# Editing a nanobody against a Streptomyces RNase A-like domain

The most distinctive residue of this site is a proline, set among glycines in a loop near the target's C-terminus. The target is an RNase A-like domain-containing protein from Streptomyces, and the binder is a nanobody. All structures and effects on binding here are computed predictions, not laboratory measurements.

Target sequence: MTAGNAFPGVAHTLDEHVGISDARAIELAGRKSSGRNSVFVDHSTAQQVADYAVAFNKTRIKNWLRGSQQQLPFSGRFGANTSLGNTFYADGTRVATGNGYFIQLTRAKGHPGGFYISTLYPK

Starting nanobody: EVQLVESGGGLVQPGGSLRLSCAASGRIDSISVLGWYRQAPGKGRELVAGILIVLDSTGYADSVKGRFTISRDNAKNTLYLQMNSLRPEDTAVYYCAFHKVSLLYWRPSGPDYWGQGTLVTVSS

Co-folded model of the target and the binder:
């Protein structure tokens, strides 16, 4: 799955954080209250971070699934001190990220495994 | 590749129980989902239950929650569906299925591999 367009309007991470142009990222930064939008260097990096985040944090995620909280946000690091992507600001500034990531899981009835990744970005 | 063989379907009266089995072979990565789908006459296939292997976490369709239980025997590489309190609307061909699911694309686009299916008929 190399195209990065699984479904229009349903892949928030793909729409905002993976495989988009600098101009699109700057536009998104201007629409967000934070004033910024970060983007992974490529799809392969984003996929590796997603897989790693779930596998490495399985105890935390299992504990969350036993509870009732609808969403699980957390941060972590991936790899050595290597930039995972860039943060874009509304004024056009681009700053390389470190090796940090932010991820949010959301419960979903009817999804295999009981949840999906609702947000993932480098930071 | 993954091969999936279902068994355990049959005719059962309303209120009865059945246990479906799915023997899986081939490489199954920990970031994979094994699941059961069903297809009633004249309808599309729908997810019944799934297990994300890395977490041993389960998800169920609302229509079966509390009545059906999905489980997995790691030693035998076998997936089970215990179906209790069966109703006529549960009548369908049940399929075991395997997802090579990218976590970025954790939206069901459909499984990558399917078994041949096993018929469950709930009727007096």
């Amino acid at each position: 799955m190399t195209a990065g367009n699984a479904f229009p309007g349903v892949a928030h991470t793909l729409d905002e954080h993976v495989g988009i142009s600098d101009a699109r990222a700057i536009e998104l930064a201007g629409r967000k209250s934070s004033g910024r939008n970060s983007v992974f260097v490529d799809h392969s990096t984003a996929q590796q971070v997603a897989d790693y985040a779930v596998a490495f944090n399985k105890t935390r995620i299992k504990n969350w699934l036993r509870g009732s909280q609808q969403q699980l946000p957390f941060s972590g690091r991936f790899g050595a001190n290597t930039s995972l992507g860039n943060t874009f600001y509304a004024d056009g500034t681009r700053v390389a990220t470190g090796n940090g990531y932010f991820i949010q899981l959301t419960r979903a009835k009817g999804h295999p495994g009981g949840f999906y990744i609702s947000t993932l970005y480098p930071k | 590749e993954v091969q999936l063989v279902e068994s355990g379907g049959g005719l059962v009266q309303p209120g009865g129980s059945l246990r479906l089995s799915c023997a899986a072979s081939g490489r199954i990565d920990s970031i994979s989902v094994l699941g059961w789908y069903r297809q009633a006459p004249g309808k599309g296939r729908e997810l019944v239950a799934g297990i994300l292997i890395v977490l041993d976490s389960t998800g169920y369709a609302d229509s079966v929650k509390g009545r059906f239980t999905i489980s997995r025997d790691n030693a035998k590489n076998t997936l089970y569906l215990q179906m209790n309190s069966l109703r006529p609307e549960d009548t369908a061909v049940y399929y075991c299925a395997f997802h090579k699911v990218s976590l970025l694309y954790w939206r069901p686009s459909g499984p990558d591999y399917w078994g041949q299916g096993t018929l469950v008929t709930v009727s007096s």

Numbering is sequential along each chain, not an antibody scheme, and edits are always to the binder. Initially, binder Val33 and Leu47 rest against that proline, target Pro112. CDR2 covers target Phe115 and nearby helical residues, while CDR3 lays Leu103 and Leu104 along the target's helical face around Ala50.

## Round 1: Leu55→Val

As long as Leu55→Val is included, the binder is predicted to outbind the starting design. In CDR2, valine keeps leucine's contacts with target Lys58, Ile61 and Phe115 and trades Val54 for Leu65. Binder Ser57 now reaches target Leu65 and Phe115, although binder Trp106 leaves target Tyr116. The shorter hydrophobic side chain may let the loop settle closer. The edit stays.

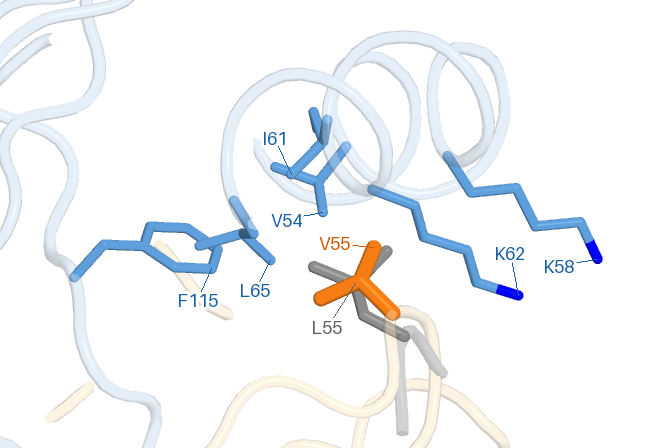
Leu55→Val, with the old side chain gray, the new one orange, and target residues including Lys58, Ile61, Leu65 and Phe115 blue. In every panel, a dashed line is a polar contact in that particular model; the description keeps to bonds found in a majority of the models.

## Round 2: Val55→Gln + Tyr105→Leu

What happens to predicted binding with Val55→Gln + Tyr105→Leu is that it drops sharply. Val55 occupies a largely nonpolar patch, and CDR3's Tyr105 lies against target Leu14, His43 and Gln47. The variant cannot be placed reliably, so its contacts are unknown. A polar amide may suit that patch poorly, but either edit could be responsible. Both are dropped.

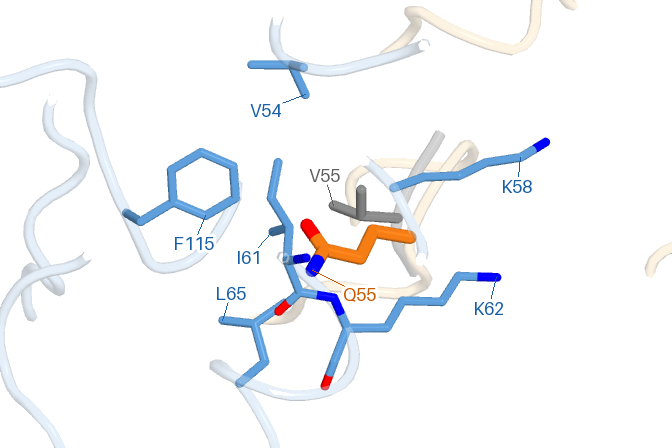
Val55→Gln, overlaid on the earlier pose, with target Lys58, Ile61, Leu65 and Phe115.

## Round 3: Gly50→Arg + Leu104→Arg

Seemingly, the Gly50→Arg + Leu104→Arg variant's modelled affinity is far lower than that of the best design so far. CDR2's Gly50 grazes target Pro112, while Leu104 nestles among target Thr13, Leu14, Ala46 and Gln47. No trustworthy pose emerges with the arginines. Bulk and charge are plausibly hard to accommodate in either place, and neither edit is kept.

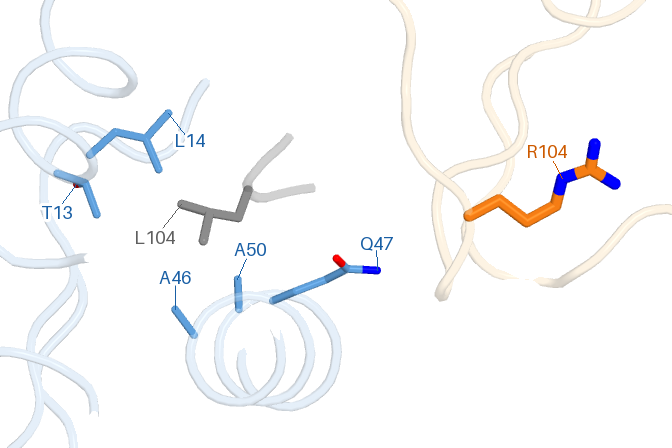
Leu104→Arg, overlaid on the earlier pose, with target Thr13, Leu14, Ala46 and Gln47.

## Round 4: Leu103→Tyr + Tyr105→Arg

What Leu103→Tyr + Tyr105→Arg does, basically, is reduce predicted binding. Position 103 exchanges target Val54 for Ala50 and Ile117 and loses its backbone hydrogen bond to Asp51. Arg105 only brushes target Leu14, where tyrosine also covers His43 and Gln47. CDR3 may sit less snugly as a result, and the pair is set aside.

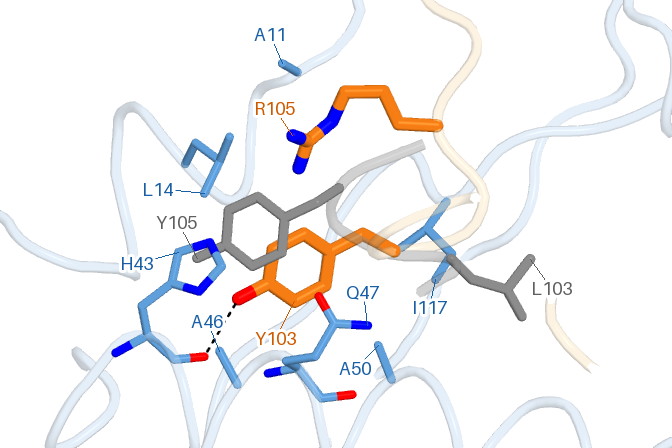
Leu103→Tyr + Tyr105→Arg with target Leu14, His43, Gln47, Ala50 and Ile117.

## Round 5: Tyr105→Ser + Pro108→Val

Should Tyr105→Ser + Pro108→Val be made, recognition of the target is expected to improve. Serine gives up tyrosine's packing and just skims target Val10 and Leu14. Valine, also in CDR3, retains proline's contact with target Ala3 but not Asn5.

The gains appear next door: binder Leu104 adds target His43 and Ala50, and binder Trp106 regains target Tyr116. Removing a bulky ring, a rigid proline or both may help these neighbours seat themselves. Both edits carry forward.

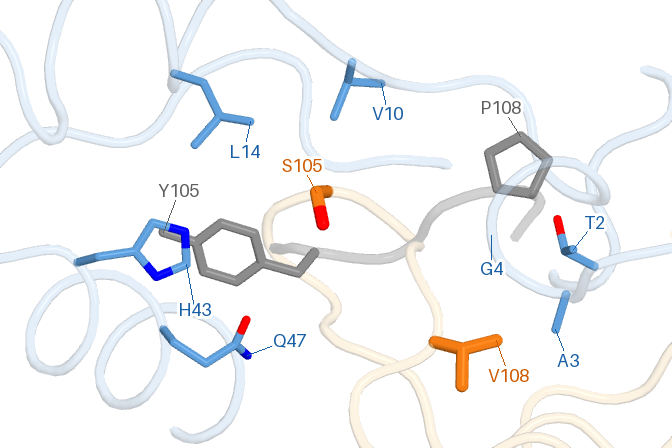
Tyr105→Ser + Pro108→Val with target Ala3, Val10, Leu14 and His43.

## Round 6: Gly59→Glu

As long as Gly59→Glu is included, the binder is predicted to underperform the best design so far. This CDR2 glycine forms a main-chain hydrogen bond with target Pro112. Glutamate instead spreads along the target loop from Lys109 and bonds to Gly110's backbone, while binder Tyr60 loses its own bond to Gly110. The added contacts apparently fail to repay the lost backbone pairing, so glycine stays.

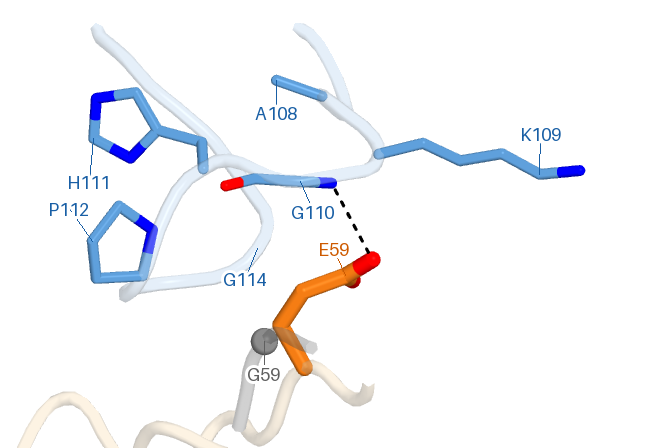
Gly59→Glu beside target Lys109, Gly110, His111 and Pro112.

## Round 7: Ser57→Thr + Leu103→Gly

What happens to computed binding with Ser57→Thr + Leu103→Gly is that it falls steeply. Beforehand, CDR2's Ser57 hydrogen-bonds to the backbone of target Gly113, and Leu103 leans on target Val54. Afterwards, the binder's placement is uncertain. Threonine's extra methyl could crowd the loop, and glycine removes a hydrophobic side chain, but the effects cannot be separated. Neither edit survives.

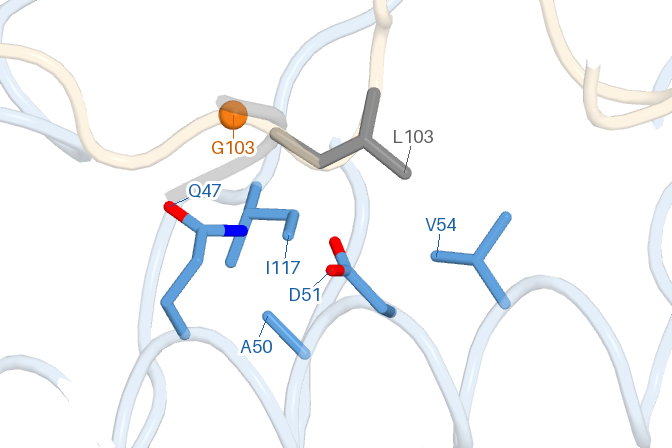
Leu103→Gly with target Ala50, Asp51, Val54 and Ile117.

## Round 8: Trp106→Phe

Seemingly, the Trp106→Phe variant's predicted affinity is lower than that of the best design so far. This CDR3 tryptophan spans target Phe7, His111, Pro112 and Tyr116. Phenylalanine finds no consistent partner, and binder Leu104 slips off target His43. In this sequence context the smaller ring seems not to settle, and tryptophan is retained.

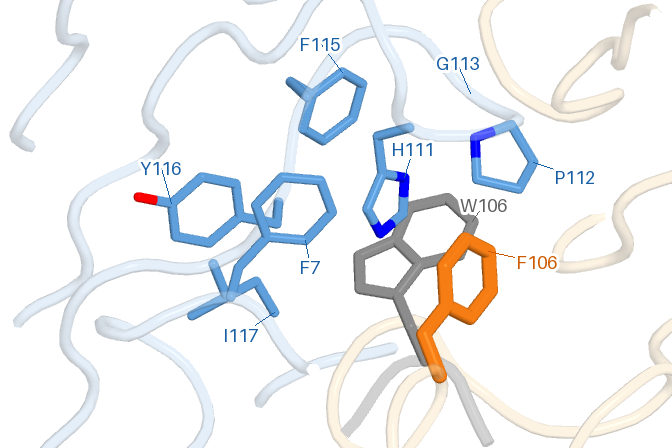
Trp106→Phe among target Phe7, His111, Pro112 and Tyr116.

## Round 9: Ser57→Val

What Ser57→Val does, basically, is cut predicted binding severely. Valine has no hydroxyl to offer target Gly113, and the variant yields no dependable pose. The lost hydrogen bond is a likely cause, though branching, which valine shares with round 7's threonine, may also matter this close to the target backbone. Serine stays.

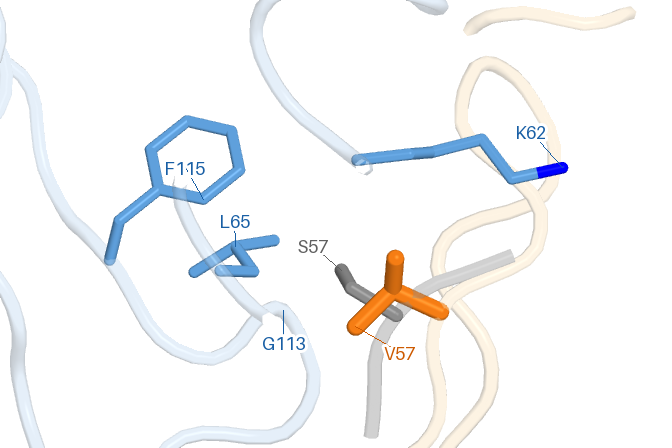
Ser57→Val near target Lys62, Leu65, Gly113 and Phe115.

## Round 10: Thr58→Glu + Asp112→Glu

Should Thr58→Glu + Asp112→Glu be made, recognition is predicted to improve. CDR2's position 58 remains at the fringe of target Gly113 and Gly114 and loses a faint touch on Pro112. In CDR3, binder Asp112 scarcely reaches target Ala3, whereas glutamate rests against Met1. Its extra methylene may help it reach the target's N-terminus, although neither edit is tested alone. Both are adopted.

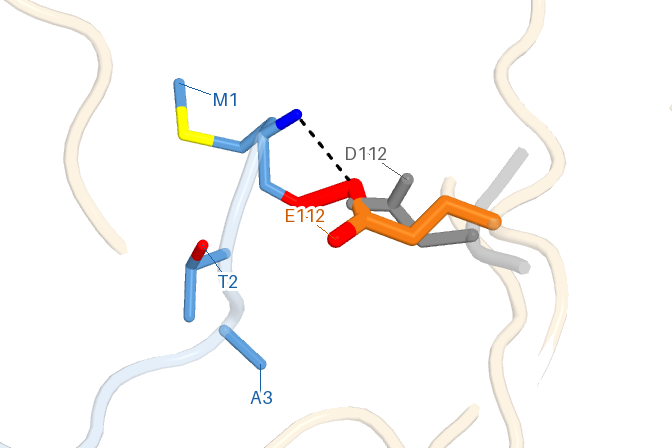
Asp112→Glu beside target Met1, Thr2 and Ala3.

## Round 11: Trp106→Phe

As long as Trp106→Phe is included in this updated sequence, the binder is expected to outbind the best design so far. Tryptophan here contacts target His111, Pro112 and Tyr116, and phenylalanine swaps Tyr116 for Phe7. Binder framework Tyr37 gains target Ala6 and Phe7, and binder Ile31 gains Asp51, though CDR3 loses hydrogen bonds to target Gln47 and Asp51.

Only the two glutamates distinguish this from round 8. They may alter the seating enough for a smaller ring to let the framework approach. This time the edit is kept.

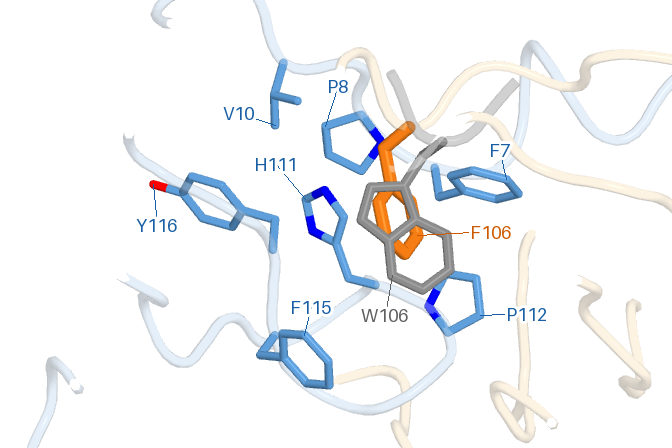
Trp106→Phe with target Phe7, Val10, His111, Pro112 and Tyr116.

## Round 12: Leu103→Ile

What happens to modelled binding with Leu103→Ile is that it plunges. Leucine lies on target Ala50 and Val54, whereas isoleucine makes a backbone hydrogen bond to Gln47. The binder shifts, pulling its Tyr37 off target Ala3, Ala6 and Phe7. Since these side chains are isomers, shape is the likely issue: isoleucine branches nearer the backbone. Leucine remains.

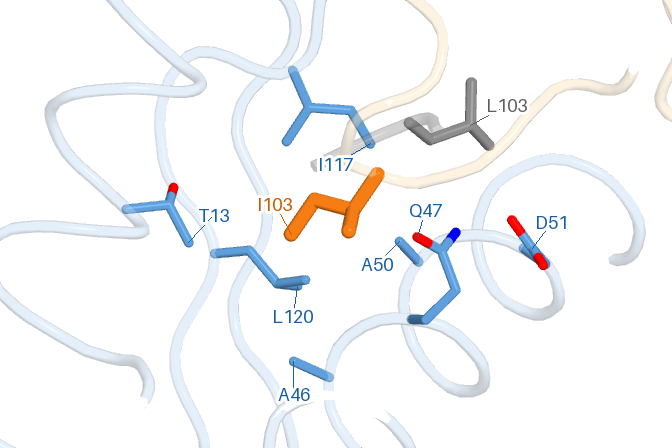
Leu103→Ile with target Gln47, Ala50, Asp51 and Ile117.

## Round 13: Ser57→Ala + Arg107→Leu

Seemingly, the Ser57→Ala + Arg107→Leu variant's computed affinity is far below that of the best design so far. Alanine touches target Gly113 and Phe115 but lacks serine's hydrogen bond, and binder Gly50 also loses its bond to Gly113. CDR3's position 107 moves from target Gly9 to Phe7 and Tyr116, while binder Tyr37 loses target Ala6 and Phe7. Either the missing hydroxyl or the intruding leucine could be at fault. Both edits are discarded.

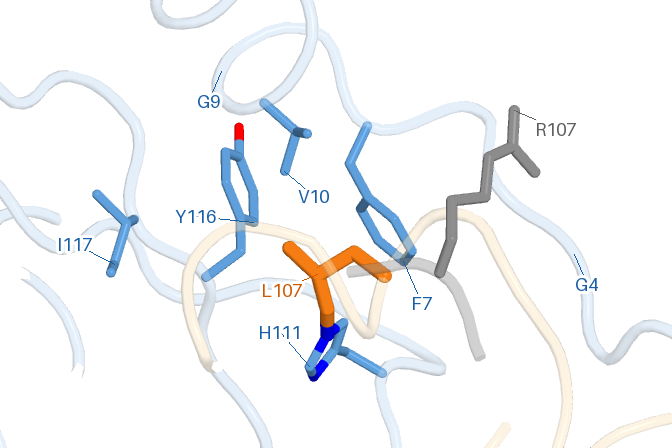
Arg107→Leu with target Phe7, Gly9 and Tyr116.

## Round 14: Gly50→Asp

What Gly50→Asp does, basically, is greatly reduce predicted binding. Glycine pairs with target Gly113 through the main chain, while aspartate makes no lasting contact. The binder moves, and its Val33 leaves target Pro112. As with round 3's arginine, there may be no room for a side chain, particularly a charged one. Glycine stays.

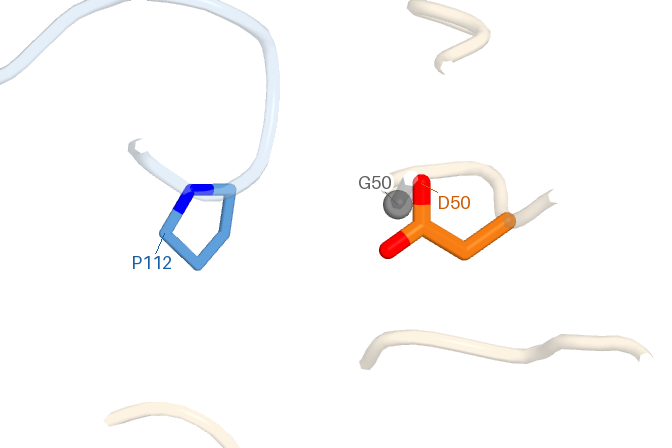
Gly50→Asp beside target Pro112.

## Round 15: Leu103→Lys

Should Leu103→Lys be made, recognition is predicted to deteriorate badly. Lysine abandons target Ala50 and Val54 and merely grazes Val10 and Gln47. The pose changes, breaking binder Gly50's bond to target Gly113. New CDR1 contacts appear, but a charged side chain is probably a poor substitute on this nonpolar patch. The edit is rejected.

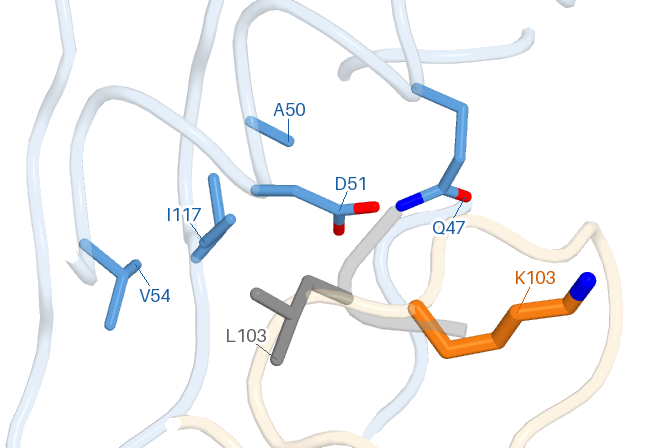
Leu103→Lys with target Gln47, Ala50, Asp51 and Val54.

## Round 16: Ser102→Tyr + Arg107→His

As long as Ser102→Tyr + Arg107→His is included, the binder is expected to trail the best design so far by a wide margin. In CDR3, tyrosine firms up serine's light contact with target Gln47, and position 107 switches from target Gly9 to Ala6. Binder Tyr37 loses target Ala3, Ala6 and Phe7. Histidine may compete for that surface, or the new tyrosine may tilt the binder. Neither is kept.

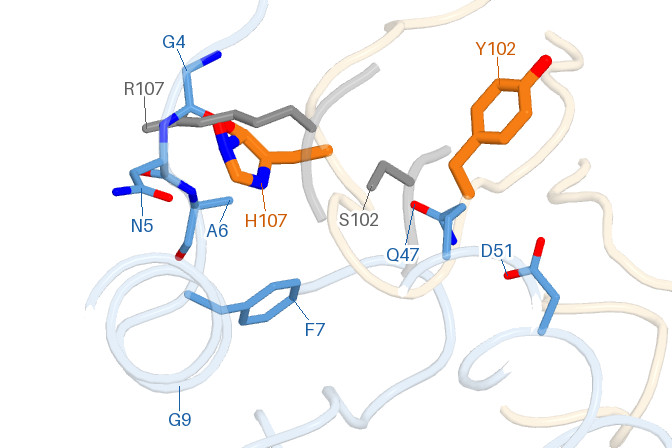
Ser102→Tyr + Arg107→His with target Ala6, Phe7, Gly9 and Gln47.

## Round 17: Ile31→Glu

What happens to predicted binding with Ile31→Glu is that it roughly stays put. This CDR1 isoleucine rests on target Asp51, so glutamate brings like charges together. Binder Ser102 regains its hydrogen bond to target Gln47, while binder Gly50 loses its bond to Gly113. The contacts do not clearly explain why the repulsion is tolerated. Isoleucine is retained.

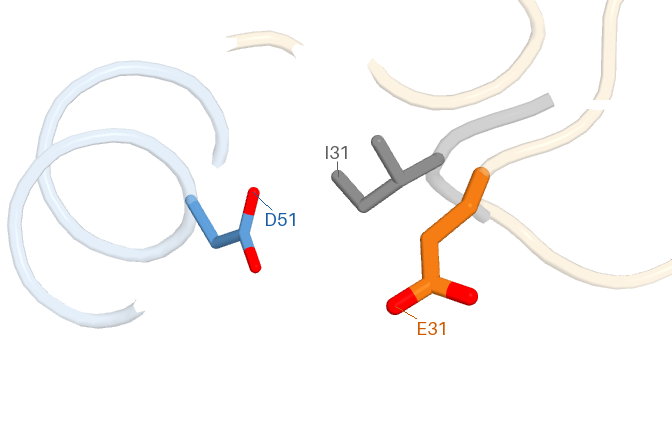
Ile31→Glu beside target Asp51.

## Round 18: Ser105→Asp + Phe106→Gly

Seemingly, the Ser105→Asp + Phe106→Gly variant's modelled affinity is much lower than that of the best design so far. Aspartate meets target Leu14 but forfeits serine's main-chain bond with Val10. Glycine only skims target Phe7, Pro8 and Gly9, where the ring bridges Phe7, His111 and Pro112. Emptying that space is a plausible cost, though the added charge may contribute. Both edits are dropped.

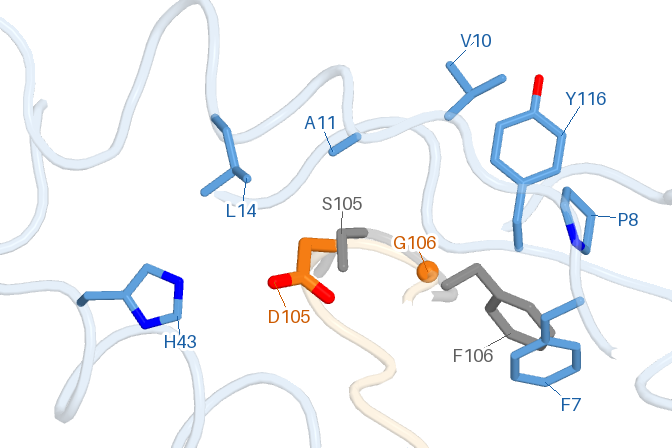
Ser105→Asp + Phe106→Gly with target Phe7, Pro8, Val10 and Leu14.

## The resulting design

The overall best is the round 11 design, carrying Leu55→Val + Thr58→Glu + Tyr105→Ser + Trp106→Phe + Pro108→Val + Asp112→Glu. It is predicted to bind far better than the start.

Final nanobody: EVQLVESGGGLVQPGGSLRLSCAASGRIDSISVLGWYRQAPGKGRELVAGILIVVDSEGYADSVKGRFTISRDNAKNTLYLQMNSLRPEDTAVYYCAFHKVSLLSFRVSGPEYWGQGTLVTVSS

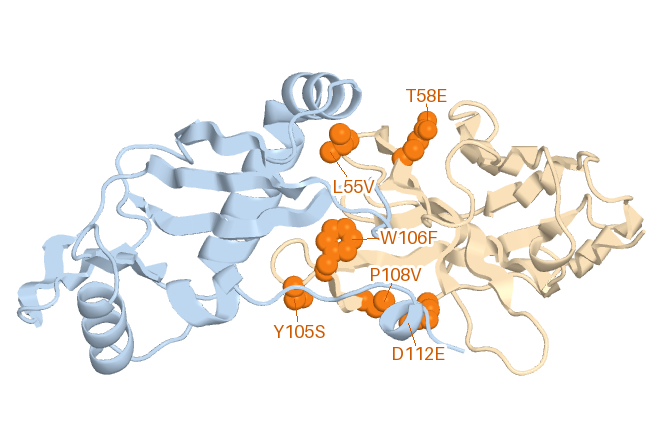
The whole final complex, with the target pale blue, the binder pale orange and side chains that differ from the start as orange spheres.

## What this target wants

Along the target's Pro112 loop, the predictions favor small binder residues and hydrogen bonds to the backbone: glycine at 50 and 59, and serine at 57. On the helices they favor aliphatic side chains of particular shapes, namely valine at 55 and leucine at 103 and probably 104. Binder position 106 appears to need an aromatic ring, with the preferred size depending on the surrounding sequence.

Binder Ser105 with Val108, and Glu58 with Glu112, are supported only as pairs. The modelled framework contributes too: Tyr37 covers target Ala3, Ala6 and Phe7, Arg45 and Trp114 hold the target's N-terminus, and Asp62 forms a salt bridge with target Lys109, though none of these is tested by an edit.

The predictions argue against charge at binder positions 50, 59 and 103, against replacing Ser57, and against assuming isoleucine can stand in for leucine. They also counsel caution with CDR3 edits that pull Tyr37 off the target, a loss that accompanies several of the largest predicted drops.